Single and combined edits to a nanobody against a CZB domain-containing protein

The target was a CZB domain-containing protein from Gammaproteobacteria: MDHAVWKNTIYRLIDQQHFHEPVSDHAQCRLGKWYFEGQGAELFAHKPGFRELDGPHKRVHESGKAALHAREQGDMKSMVEQLKTMENASMQVVHCIDRLLESA

The starting nanobody, numbered sequentially rather than by an antibody scheme, was: QVQLQESGGGLEQPGGSLRLSCATSGVTSDILALGWYRQAPGKQRELVATFLAGDPEIYADFVEGRFTISRDNAKNTVYLQMNGLRPEDTAVYYCHALLLDSRTGRRISYWGQGTQVTVSS

A model of the two together, with the target as the first chain:
Amino acid sequence: MDHAVWKNTIYRLIDQQHFHEPVSDHAQCRLGKWYFEGQGAELFAHKPGFRELDGPHKRVHESGKAALHAREQGDMKSMVEQLKTMENASMQVVHCIDRLLESA
Amino acid sequence: QVQLQESGGGLEQPGGSLRLSCATSGVTSDILALGWYRQAPGKQRELVATFLAGDPEIYADFVEGRFTISRDNAKNTVYLQMNGLRPEDTAVYYCHALLLDSRTGRRISYWGQGTQVTVSS
């Protein structure tokens, strides 16, 4: 599952109130597989930004799932806070990718 | 020698569409990334969308599902389909390639000359 598609799925599930549809953890989406098992690990492991990518990427998935849980509980305040955390972490992911793409 | 040549920019109305193309030539090294950046007047260049080696696609958050990156390997061309254009999308759009020389391990960025996208308010 593409990183951007994964975020959009969270918003769709919240809107539709489909709280039990499974969503992947960060290691199982396309970016996660690339990072842990794929060409990212092979080609970028030594680059600035690669190691720093894992934290924010995990936070996207954790806060997105937490937002779904908060919505299921009717806790709209917590849901909004978790979505804000998710979006801030997503920007950090993109920033880390941009750093990987800088030439030496 | 590596060359990247963008085309497809122009003037559009809000809500309009453009398709940018980037023809690549002279690529004899492994491609680590191939995609698009943009730079608006007075702002820093920023990532829009890119393919990474191993085939994940990364989009900046401001894209919000409006743009789609694609490629035609037979034509050595990468595309950016831009829908739902907004005045804030006004910028010069640059094709970017990051290549790996596997003999030396050096990583080199190549940039096109840019294509102007203008979205009227």

All structures and effects on binding are a model's predictions, and none was measured.

The A53P, L100R, R107H mutant looked like an improvement in predicted binding. In CDR2, P53 kept the alanine's backbone hydrogen bond to target W34 and added packing against target Q39, L43 and F44, a largely nonpolar patch suited to a proline ring. In CDR3, R107 had hydrogen-bonded to target H46 and the L43 backbone and leaned on K47. H107 instead packed against target F44 and K47, hydrogen-bonded to K47 and paired its backbone with that of A104. Position 100 had no stable contact before or after. Binder L98, R106 and S109 also gained contacts with target F44, A104 and S103, respectively. No single edit could be credited, and all three entered the working design.

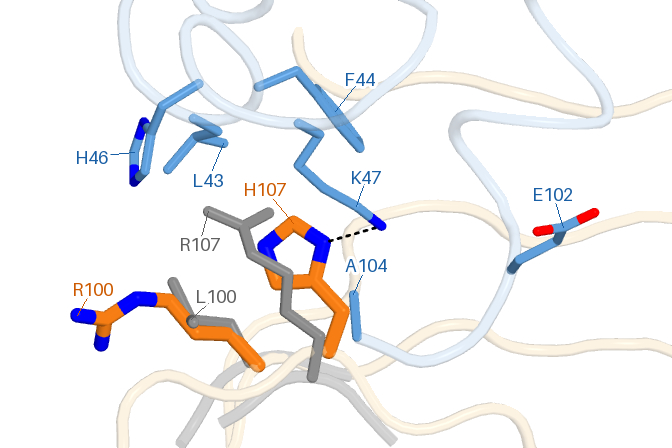
R107H and L100R are shown with target L43, F44, H46, K47 and A104, with old side chains gray, new ones orange and target residues blue. The close-ups each come from a single predicted structure, whose polar contacts are dashed; the description keeps to bonds found in a majority of the models.

Here H107S lowered predicted binding. The serine retained hydrogen bonds to target K47 and A104 but no longer packed against F44 and K47, and binder R106 lost touch with A104. Those hydrogen bonds apparently did not make up for the missing ring, and H107 was kept.

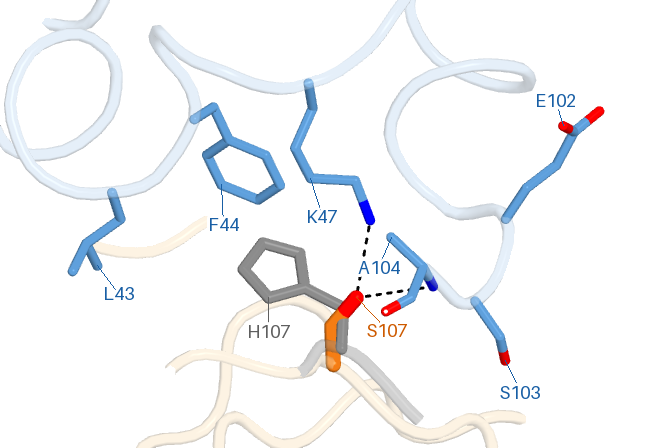
H107S is shown with target F44, K47 and A104.

With S109D in CDR3, binding was likely to be poorer. S109 had hydrogen-bonded to the backbone of target L101 and, through its own backbone, to S103. The aspartate engaged only S103, while binder H107 and R106 lost contacts with target A104. Although binder L52 gained target I97, the larger, charged residue seemed to shift CDR3 along the target's C-terminal tail. The edit was dropped.

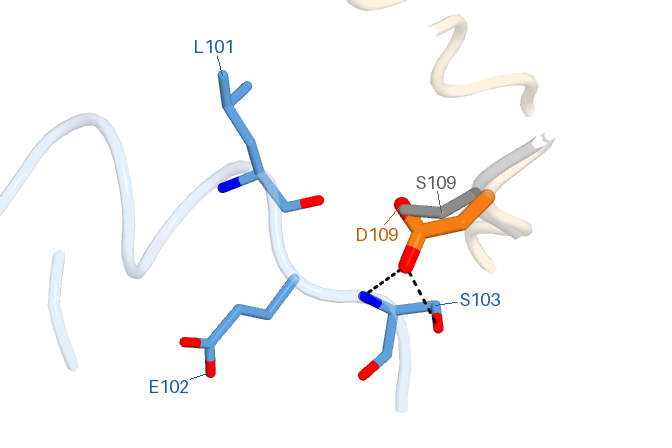
S109D is shown with target L101, E102 and S103.

Bearing S109A, the binder was predicted to bind far less strongly, and no reliable complex emerged. Alanine lacks the hydroxyl that could bond to the target L101 backbone, which suggested that this position needed a polar side chain. S109 stayed.

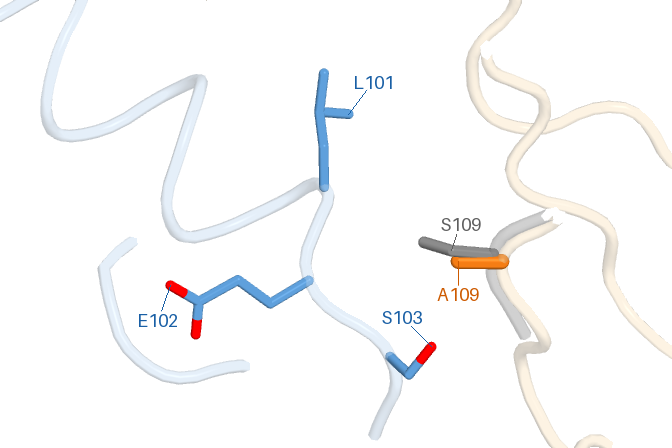
S109A is shown near target L101 and S103, with the designs superposed.

The L32Y, D55H, Y59K mutant looked like a large step backward in the model, which could not place it confidently. Previously, L32 in CDR1 had rested on target L43, while in CDR2 the D55 backbone had bonded to target R30 and Y59 had touched target M1. Added bulk at 32 or a lost negative charge near target R30 might have mattered, but the edits were inseparable and none was kept.

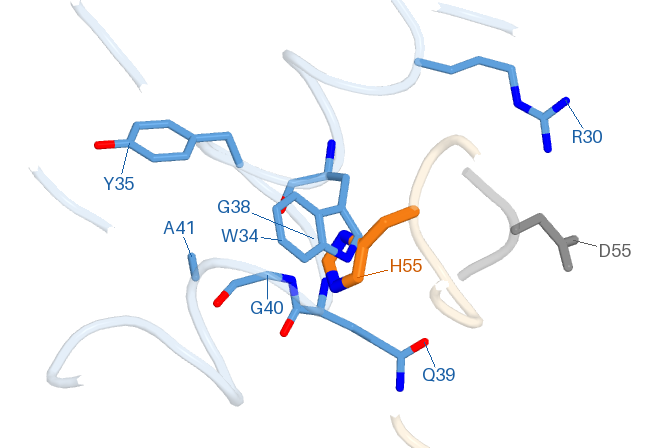
D55H is shown near target R30, W34 and Q39, with the designs superposed.

The I58V, Y59F, L98G combination lowered predicted binding sharply. Binder I58 had spanned target L31 and I97, whereas the shorter valine reached only I97. F59 gave up target M1 and merely grazed H3, A4 and V94. Glycine at 98 removed the CDR3 leucine's packing against target F44 and L101, and binder H107 and R106 also lost contacts. New packing by binder L32 and L52 evidently did not offset the lost hydrophobic surface, and the mutant was discarded.

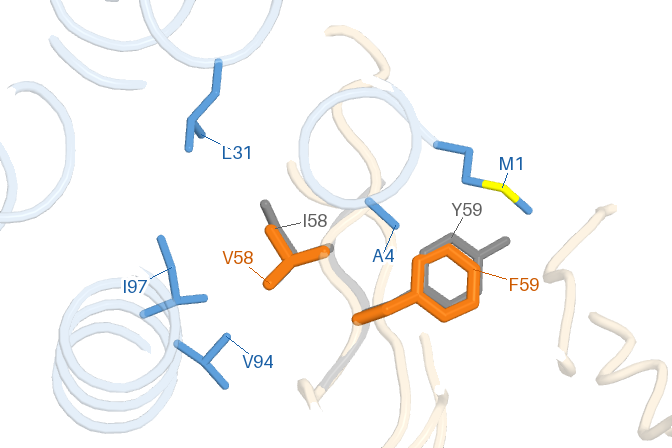
Y59F and I58V are shown with target M1, L31, V94 and I97.

With D55R, I58V and Y59L, binding was expected to be much poorer, and the binder's placement was uncertain. The edits reversed the charge of the residue whose backbone had bonded to target R30, and shrank those that had contacted target L31, I97 and M1. Repulsion and thinner packing were both plausible causes. The working design was unchanged.

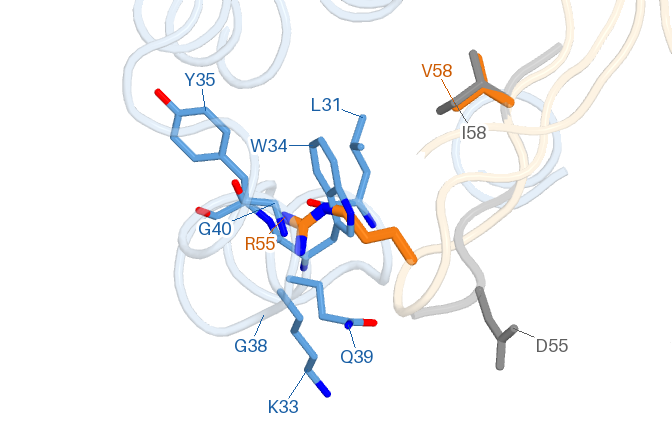
I58V and D55R are shown near target L31, K33 and W34, with the designs superposed.

Carrying G54P, L98I and I108V, the binder was modelled as far weaker, with no dependable binding mode. Binder G54 had made a backbone hydrogen bond to target Q39, which proline, rigid and lacking an amide hydrogen, might have disrupted. Isoleucine altered the shape that had fitted target F44 and L101, whereas binder I108 had only brushed target S103. The cause was not isolated, and all three were dropped.

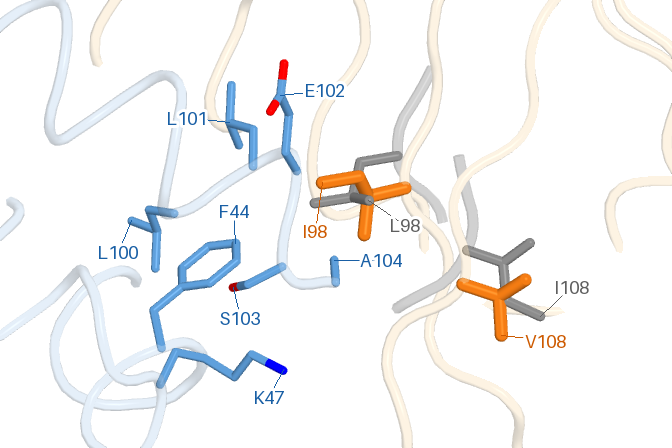
L98I and I108V are shown with target F44, L101 and S103.

The E57P mutant appeared to be a major setback, giving no trustworthy predicted complex. E57 in CDR2 had made only glancing contact with target M1 and D2, so contacts did not explain the result. Proline may have distorted the neighboring backbone, and it was not adopted.

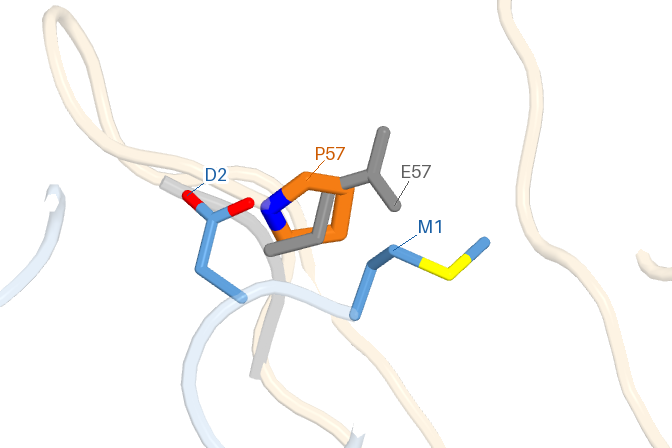
E57P is shown near target M1 and D2, with the designs superposed.

Here E57M, Y59L and H107V greatly lowered predicted binding and left the complex poorly defined. Binder E57 and Y59 had lain by the target's N-terminus. Valine at 107 could offer neither the histidine's ring against target F44 nor a side-chain hydrogen bond to K47, although its share of the loss was unknown. None was carried forward.

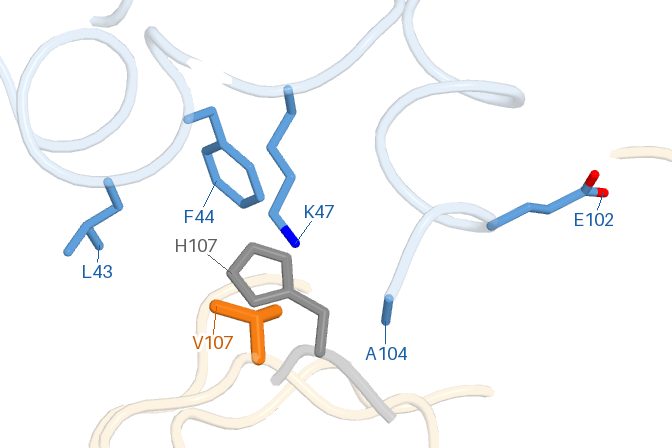
H107V is shown with target F44, K47 and A104.

With P53A, H107E and S109D, binding was likely to be comparable. A53 kept the backbone bond to target W34 but lost the proline's packing, and D109 again bonded to target S103 rather than L101. E107 gave up target F44 but formed a salt bridge with K47 and contacted S103 and A104. Binder L98 and R106 lost contacts, while L32 gained target F44 and framework Y37 and L47 gained target L101. Since S109D alone had been unfavorable, the salt bridge or the new packing may have compensated. The working design was retained.

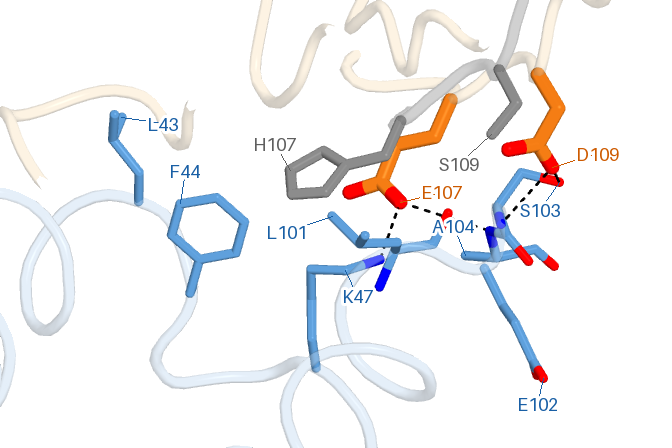
H107E and S109D are shown with target F44, K47, L101 and S103.

Bearing H107F, the binder was predicted to bind much less strongly and could not be positioned reliably. Phenylalanine preserved a ring but was larger and had no side-chain hydrogen bond to offer target K47. With the serine and glutamate mutants, this suggested that 107 needed a polar group plus either packing or complementary charge. H107 remained.

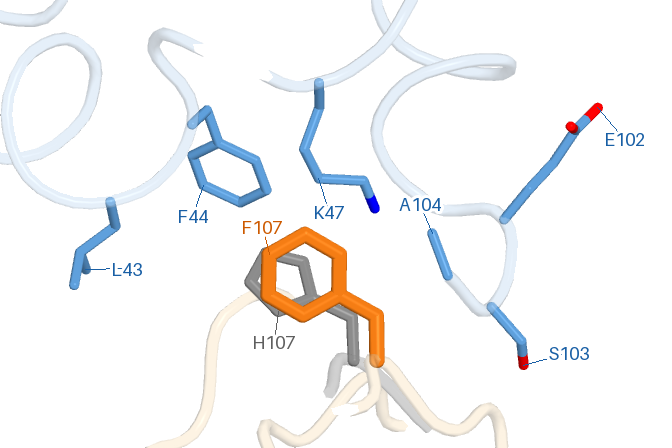
H107F is shown near target F44 and K47, with the designs superposed.

The L52G mutant looked like a large step backward, with no credible modelled complex. The CDR2 leucine had packed against target W34, and glycine presumably left that aromatic surface uncovered while loosening the loop. It was rejected.

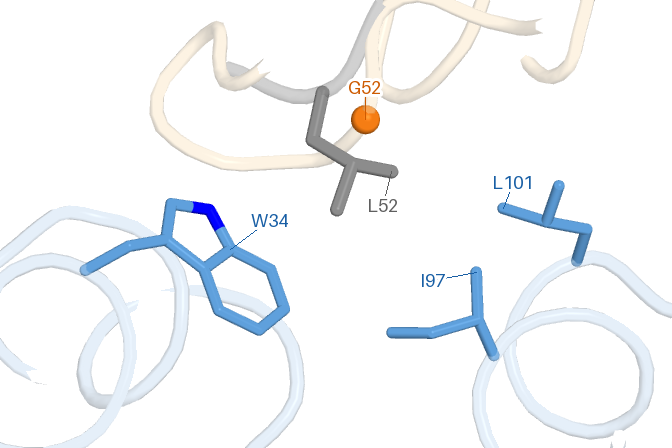
L52G is shown near target W34, I97 and L101, with the designs superposed.

L52W lowered computed binding steeply. The binder adopted a different pose, with W52 against target I14, M76, M79, V80 and L83 instead of W34. Tryptophan was probably too large for the original site, so leucine, between the two extremes, was kept.

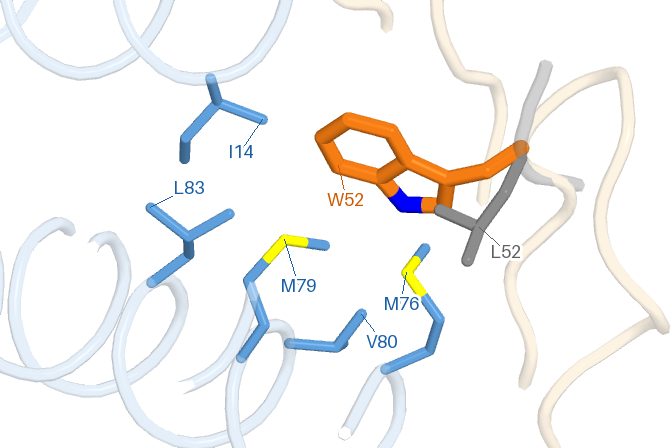
L52W is shown with target I14, M76, M79, V80 and L83, with the designs superposed.

With T50V in CDR2, binding was expected to be far poorer, and the model settled on no clear arrangement. T50 had packed against target L101, which the similarly sized valine should also have managed, so the contacts offered no explanation. The hydroxyl may have supported the binder's own structure, and T50 stayed.

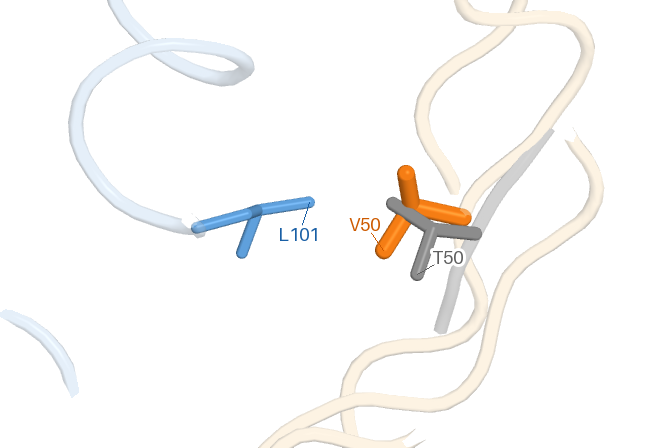
T50V is shown near target L101, with the designs superposed.

Bearing P56L, the binder was predicted to bind more strongly. The CDR2 proline had touched only target W34, whereas leucine packed against R30, L31 and W34, and binder G54 gained a backbone hydrogen bond to target R30. The longer nonpolar side chain apparently filled this helical surface more completely. P56L joined the working design.

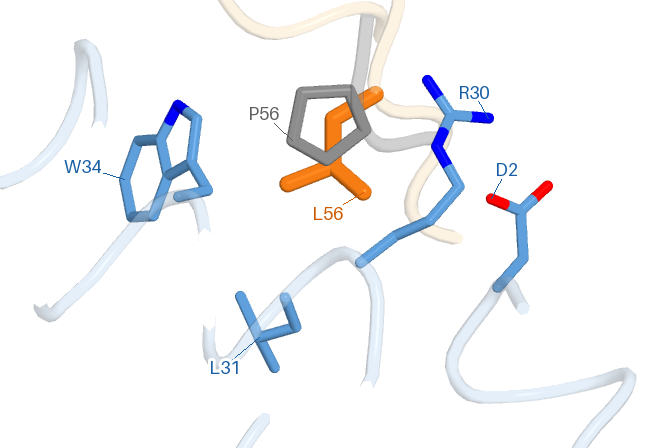
P56L is shown with target R30, L31 and W34.

The E57I mutant looked essentially neutral in the prediction. It removed a negative charge close to target D2, but the isoleucine found no lasting contact. That repulsion therefore seemed minor, and the earlier proline result more likely reflected backbone restriction. E57 was retained.

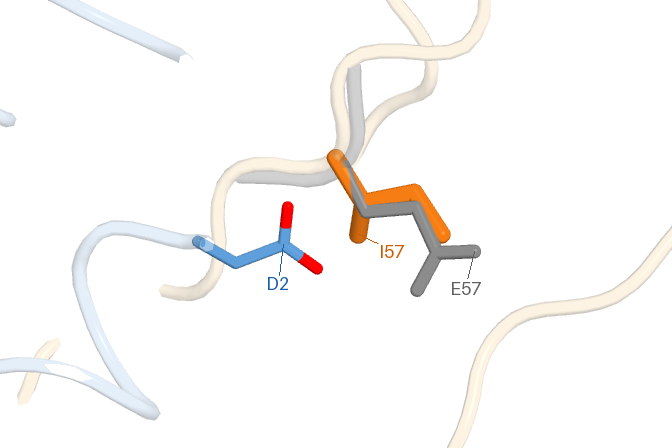
E57I is shown with target D2.

The best design carried A53P, P56L, L100R and R107H, had a confidently modelled interface, and was predicted to bind far better than the starting nanobody: QVQLQESGGGLEQPGGSLRLSCATSGVTSDILALGWYRQAPGKQRELVATFLPGDLEIYADFVEGRFTISRDNAKNTVYLQMNGLRPEDTAVYYCHALLRDSRTGRHISYWGQGTQVTVSS

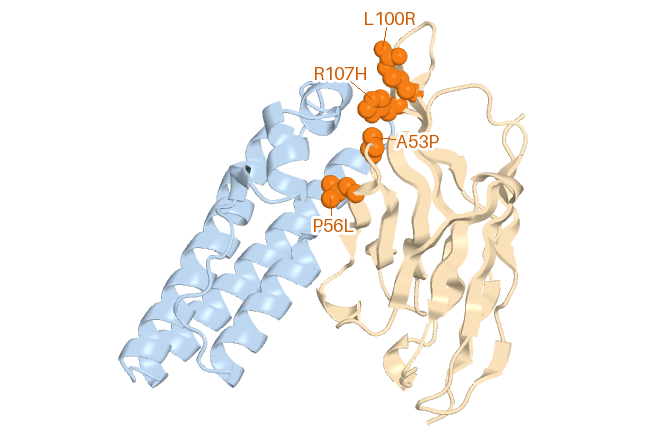
The whole final complex is shown with the target pale blue, the binder pale orange and side chains that differ from the start as orange spheres.

Overall, the predictions favored medium-sized nonpolar side chains in CDR2: L52 against target W34 and I97, and L56 against R30, L31 and W34. Binder P53, I58 and L98 extended this packing over target L43, F44, I97 and L101, although none was tested alone. In CDR3 they favored polar residues, with H107 beside target F44 and K47 and S109 bonding to the target's tail. Glutamate was tolerated at 107 in one combination. Framework Y37, bonded to target D98, and D61, paired with target K7, contributed contacts but were never varied. The predictions argued against glycine or tryptophan at 52, valine at 50, proline at 57, serine or phenylalanine at 107, and alanine or a lone aspartate edit at 109.